The target is a cyanobacterial iron-sulfur cluster assembly accessory protein.

Target sequence: MTVRLSPTAAREIERQRTVRDRPNSLVHLSVRTGGCSGLYYVMDLVDTAAEGDRICYSGNLTIAIDASSTSYLENLALDYGEDLMGGSFRFQNPQAIQHCSCGHSFKTASD

Starting nanobody, numbered sequentially along the chain: QVQLVESGGGLVQAGGSLRLSCAVSGRSFSTANVGWFRQAPGKEREFVAGINGYGGSTYVADSAKGRFTISRDNAKNSVYLQMDSLKPEDTALYYCAANQKIATGFPPPEEVYDYWGQGTQVTVSS

All structures and binding effects described here are computed predictions, not measurements.

The first design carries G56→P in CDR2 and V112→D in CDR3, which appear to have no effect on predicted binding. V112 rests against target Y40. Aspartate keeps that contact, hydrogen-bonds to the tyrosine and forms a salt bridge with target R32. P56, like the glycine, only grazes the target, while binder G55 loses its backbone hydrogen bond to target G87. Gain and loss may cancel, and the starting nanobody remains the parent sequence.

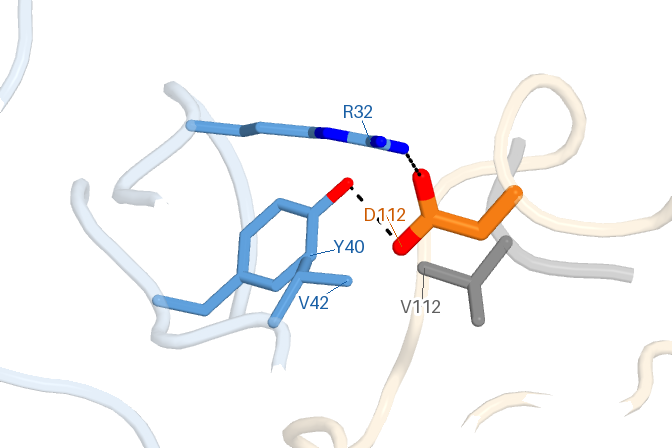
V112→D beside target R32, Y40 and V42, with the old side chain gray, the new one orange and target residues blue. In every panel, a dashed line is a polar contact in that particular model; some don't hold up in repeat predictions, and the text doesn't count them.

The predicted affinity of the G55→S, K101→A variant comes out behind that of the parent sequence. K101, in CDR3, lies along target V42 and forms a salt bridge with target D44, and alanine is too short and uncharged to do either. S55 loses the glycine's bond to target G87, and the nanobody shifts on the target. Either mutation could be responsible, and neither is kept.

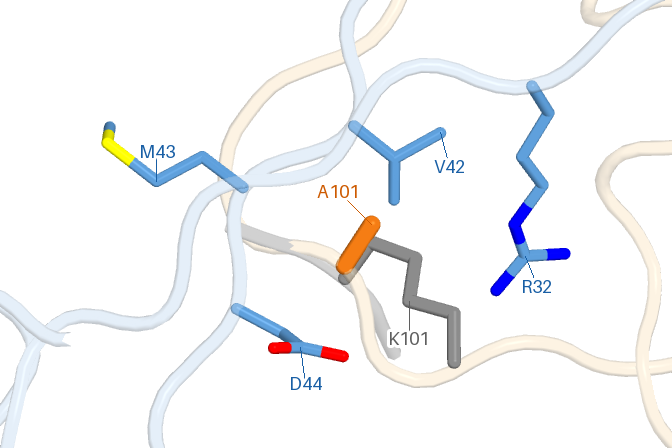
K101→A with target R32, V42, M43 and D44.

I102→Y with P109→M, both in CDR3, greatly weakens predicted affinity. I102 nestles among target Q16, M43, D44 and L45 while its backbone pairs with that of M43, and P109 leans on target Y40. The variant cannot be placed reliably, so its contacts are unknown. A tyrosine may be too bulky for the isoleucine's niche. The pair is discarded.

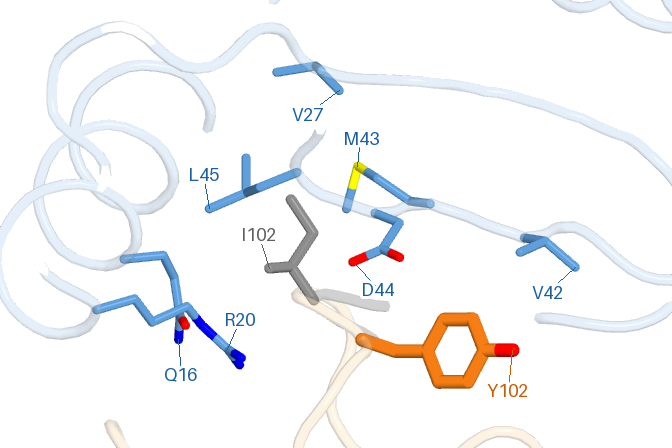
I102→Y with target Q16, R20, M43, D44 and L45.

The T31→K, T104→Y variant is predicted to bind about as well as the parent sequence, which stays. In CDR1, lysine takes over the threonine's contact with target R20 despite the like charge. In CDR3, Y104 loses the threonine's hydrogen bond to the backbone of target Y41, but its main chain still bonds to target H104. That threonine hydroxyl seems dispensable.

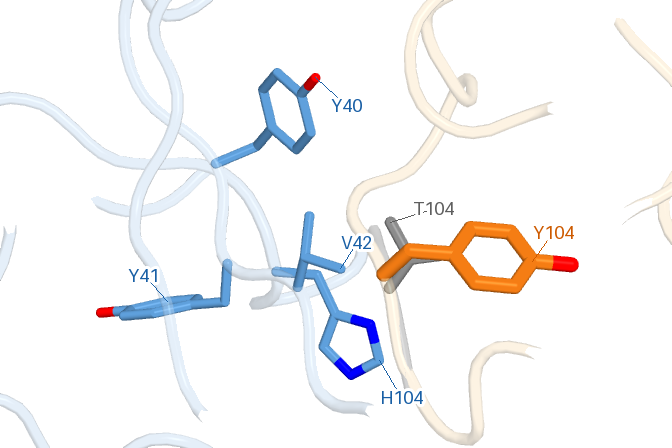
T104→Y with target Y40, Y41, V42 and H104.

No effect on affinity is expected from Y54→W with P109→V. Y54, in CDR2, sits against target Q16 and F89, whereas the larger tryptophan only brushes the surface. V109 keeps the contact with target Y40 and adds target G34, while binder T104 loses its bond to target H104. Neither original ring looks essential, and the parent sequence is unchanged.

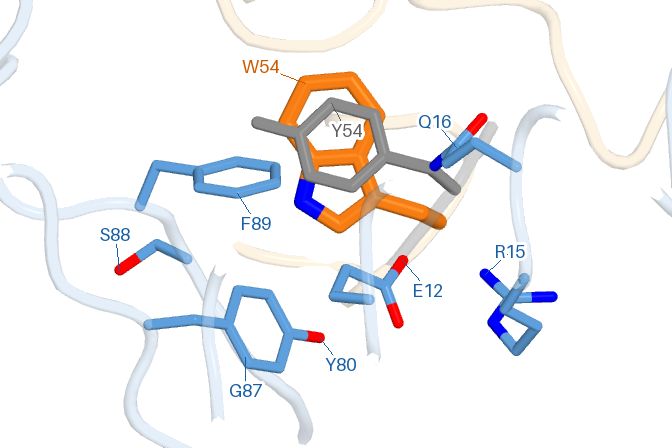
Y54→W with target E12, R15, Q16 and F89.

The prediction for T31→D with I102→Q is much poorer binding. Aspartate might have complemented target R20, which T31 touches, but no dependable model of the complex emerges. Glutamine puts a polar amide where isoleucine meets the nonpolar target residues M43 and L45, a plausible cause of the loss. Both mutations are dropped.

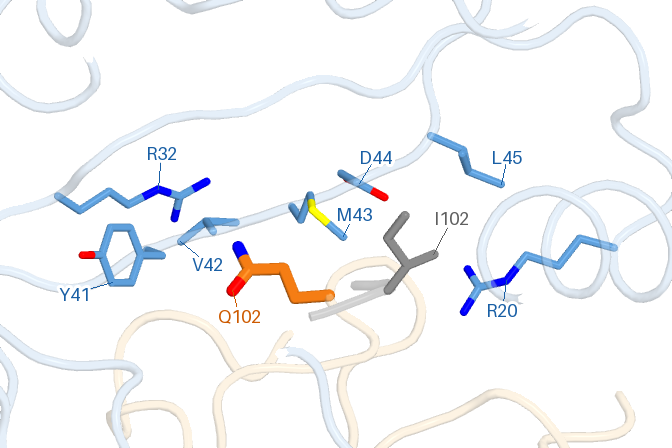
I102→Q, laid onto the parent sequence's pose, with target R20, M43, D44 and L45.

P109→R and E111→D, in CDR3, appear to leave predicted binding unchanged. Arginine lies against target Y40 as the proline does. D111 forms a salt bridge with target R32, which the glutamate only skims, but binder G55 loses its bond to target G87. A new ion pair again brings no net gain, and the parent sequence stands.

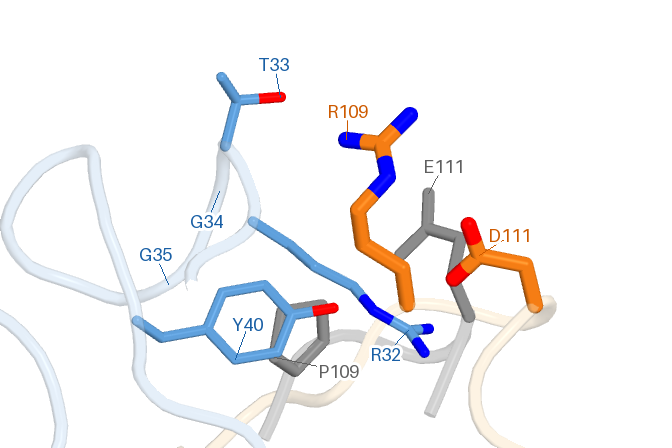
P109→R and E111→D with target R32, G34 and Y40.

The computed affinity of the K101→Y, I102→R variant comes out far behind. Its position on the target is uncertain. Tyrosine cannot reproduce the lysine's salt bridge with target D44, and arginine brings a long, charged side chain to a largely nonpolar niche near target R20. Position 102 is common to the large losses so far, which casts suspicion on it. Neither mutation is retained.

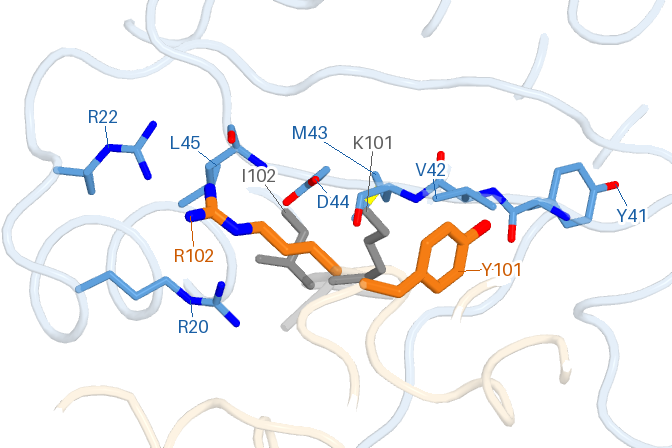
I102→R and K101→Y, laid onto the parent sequence's pose, with target R20, M43, D44 and L45.

S30→D in CDR1, together with K101→N, leaves predicted affinity as it is. S30 hardly reaches target V19, and aspartate finds no lasting partner. N101 gives up the salt bridge with target D44 and the contact with V42, but also removes a positive charge near target R32. The bridge therefore seems optional, and its loss alone may not explain the K101→A result. The parent sequence stays.

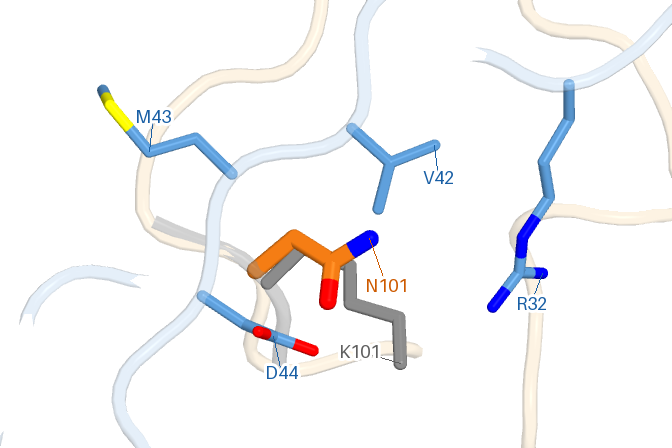
K101→N with target R32, V42, M43 and D44.

The I102→S, F106→W variant is predicted to bind worse and is set aside. No trustworthy binding arrangement is found. Small, polar serine would leave the space beside target M43 and L45 underfilled, although enlarging F106, the CDR3 residue touching target C102, may also contribute.

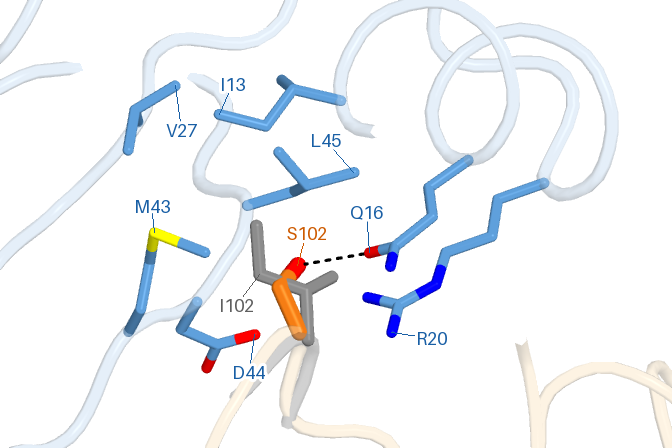
I102→S with target I13, Q16, M43 and L45.

The expected effect of T31→V with Q100→E is neutral. Valine, similar in shape to threonine, preserves the contact with target R20. Residue 100, in CDR3, hydrogen-bonds to the same arginine through its main chain, which probably explains why a change of side chain matters little. The parent sequence is kept.

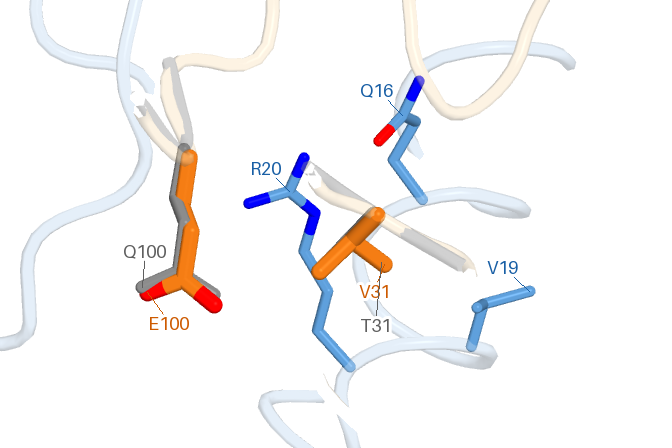
T31→V and Q100→E with target Q16, V19 and R20.

For I102→Y with F106→L, the forecast is far poorer binding. Leucine replaces the ring that touches target C102, and once more the complex cannot be modelled with confidence. Tyrosine at 102 has now fared badly with different partners, strengthening the inference that it does not fit. The design is rejected.

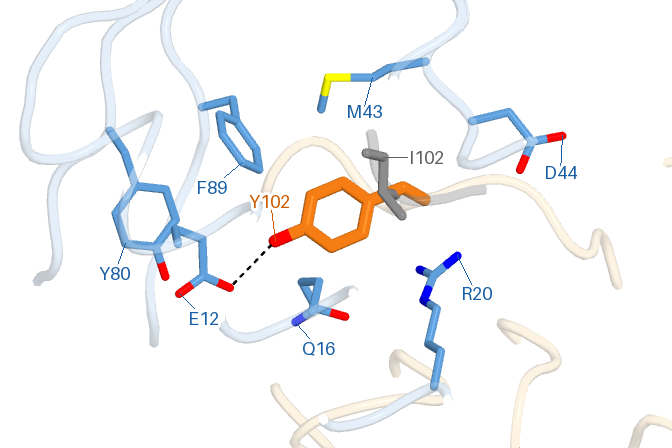
I102→Y with target Q16, R20, M43, D44 and F89.

T31→Y and V112→E appear to improve predicted binding. Y31 spreads across target V19 as well as R20. E112 makes the salt bridge to target R32 and the hydrogen bond to Y40 seen with aspartate, and its longer side chain lies against both residues. Binder S57 loses a bond to target G87. The added contact surface may explain the gain, though neither mutation can be credited alone. This design becomes the parent sequence.

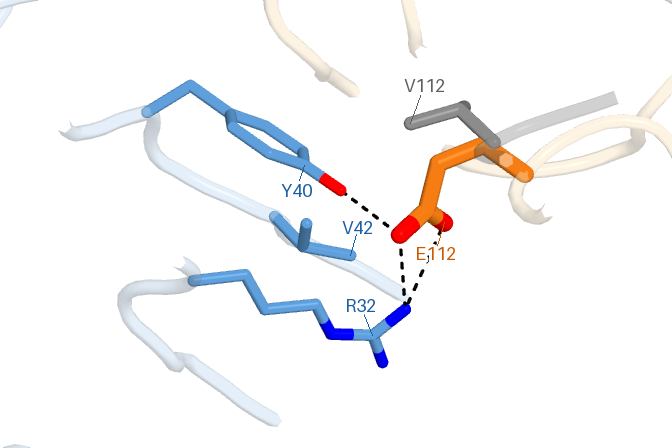
V112→E with target R32, Y40 and V42.

The modelled affinity of the Y54→N, Q100→R variant comes out even with the new parent sequence. Y54 here only grazes target R15 and Q16, and asparagine hydrogen-bonds to Q16. R100 keeps the main-chain bond to target R20, so this position has accepted either charge. Neither mutation is carried forward.

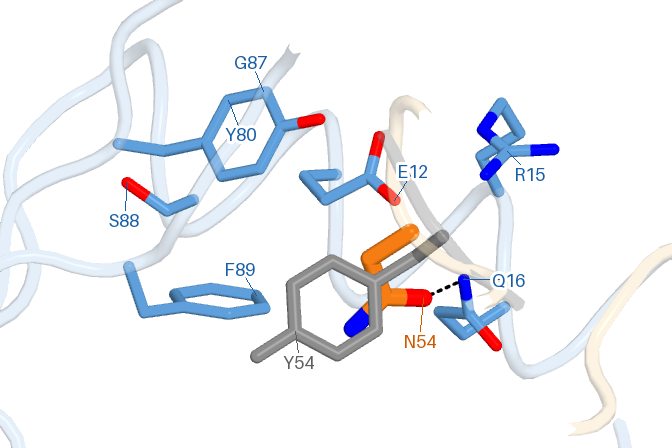
Y54→N with target E12, R15, Q16 and F89.

Y31→I with I102→L leaves computed affinity about where it is. I31 touches target R20 but loses V19. Leucine reproduces the isoleucine's contacts with target Q16, M43, D44 and L45, including the backbone pairing. Unlike the earlier replacements at 102, it conserves both size and aliphatic character, which likely explains the tolerance. The parent sequence does not change.

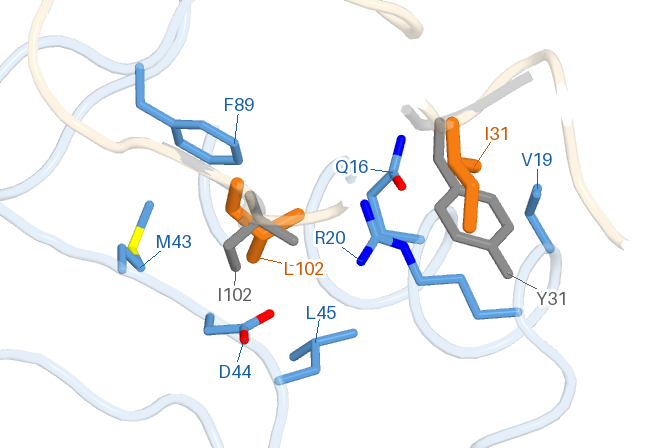
I102→L and Y31→I with target Q16, V19, R20, M43 and L45.

The P109→R, E112→Q variant is expected to bind worse and is not kept. Q112 still touches target Y40 but loses the hydrogen bond to it and the salt bridge with R32. R109 moves from target Y40 to G35. The nanobody also settles differently, and its A103 loses backbone pairing with target M43. Since P109→R was tolerated in an earlier design, removal of the acid is the likelier cause, though the mutations may interact.

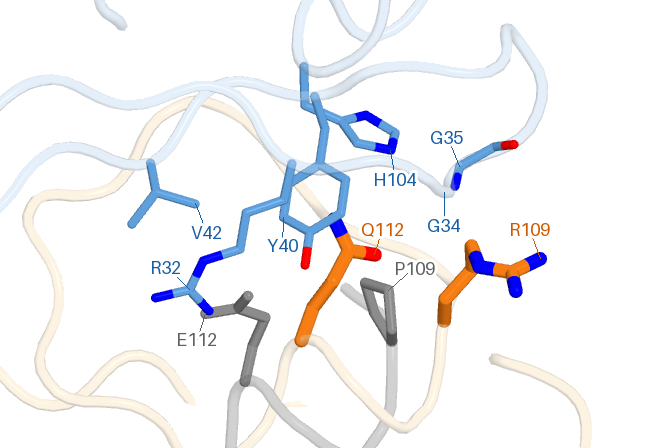
E112→Q and P109→R with target R32, G34, G35 and Y40.

The predicted effect of I102→L with G105→P is beneficial. L102 again preserves the isoleucine's contacts. G105, in CDR3, only skirts the target, whereas the proline ring rests against target Y40 and may also stiffen the loop. The earlier neutral design containing leucine points toward proline as the source of the gain, without isolating it. Both mutations enter the parent sequence.

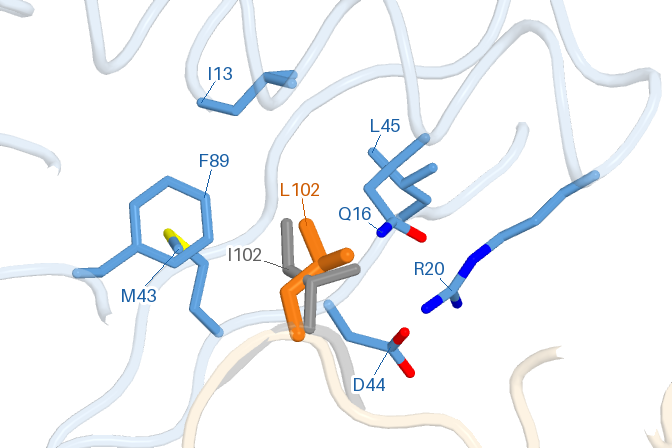
I102→L with target I13, Q16, M43, L45 and F89.

The prediction for G55→S with T104→V is improved binding. G55 has no lasting contact in this parent sequence, and serine only brushes target M85. V104 retains the main-chain bond to target H104. These local contacts do not explain the gain. Elsewhere, binder Y31 leaves target R20 to lie against Q16 and hydrogen-bond to R15, and binder Y54 bonds to target E12. G55→S also appeared in a losing design, so its effect may depend on context. Both mutations are kept.

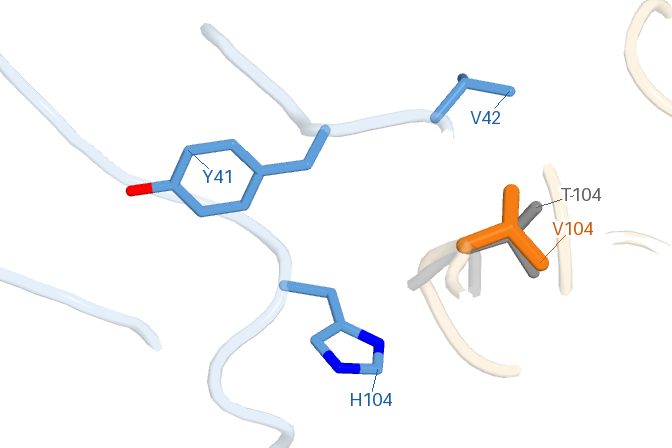
T104→V with target Y41, V42 and H104.

This is the best design overall, with a confidently modelled interface and predicted binding far better than at the start. It carries T31→Y, G55→S, I102→L, T104→V, G105→P and V112→E.

Final sequence: QVQLVESGGGLVQAGGSLRLSCAVSGRSFSYANVGWFRQAPGKEREFVAGINGYSGSTYVADSAKGRFTISRDNAKNSVYLQMDSLKPEDTALYYCAANQKLAVPFPPPEEEYDYWGQGTQVTVSS

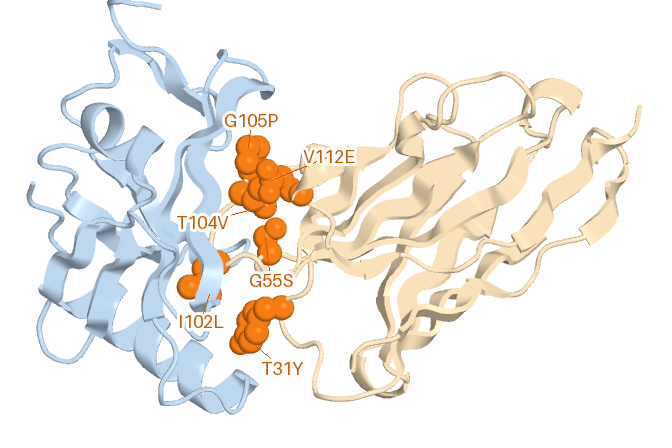
The final complex, with the target pale blue, the binder pale orange and side chains that differ from the start as orange spheres.

The predictions favor a binder whose CDR3 runs along the target strand around M43, with binder residues 102 and 103 pairing with its backbone. Position 102 calls for leucine or isoleucine to fit against target Q16, M43 and L45. Every design with an aromatic, polar or charged residue there fares worse, so these are best avoided. Alanine at binder position 103, never varied, lies against target M43, F91 and H104.

At target R32 and Y40, the predictions favor glutamate at binder position 112, which combines charge, hydrogen bonding and contact surface, and proline at 105 against the tyrosine ring. Neutralizing E112 is a risk, yet an added salt bridge does not by itself guarantee a gain.

The other positions are more permissive. Tyrosines at binder positions 31 and 54 hydrogen-bond to the target helix bearing E12, R15 and Q16, though smaller residues are tolerated. K101 pairs with target D44 but seems replaceable by asparagine. Binder positions 100 and 104 bond through their main chains and accept varied side chains, with V104 and S55 favored as a pair.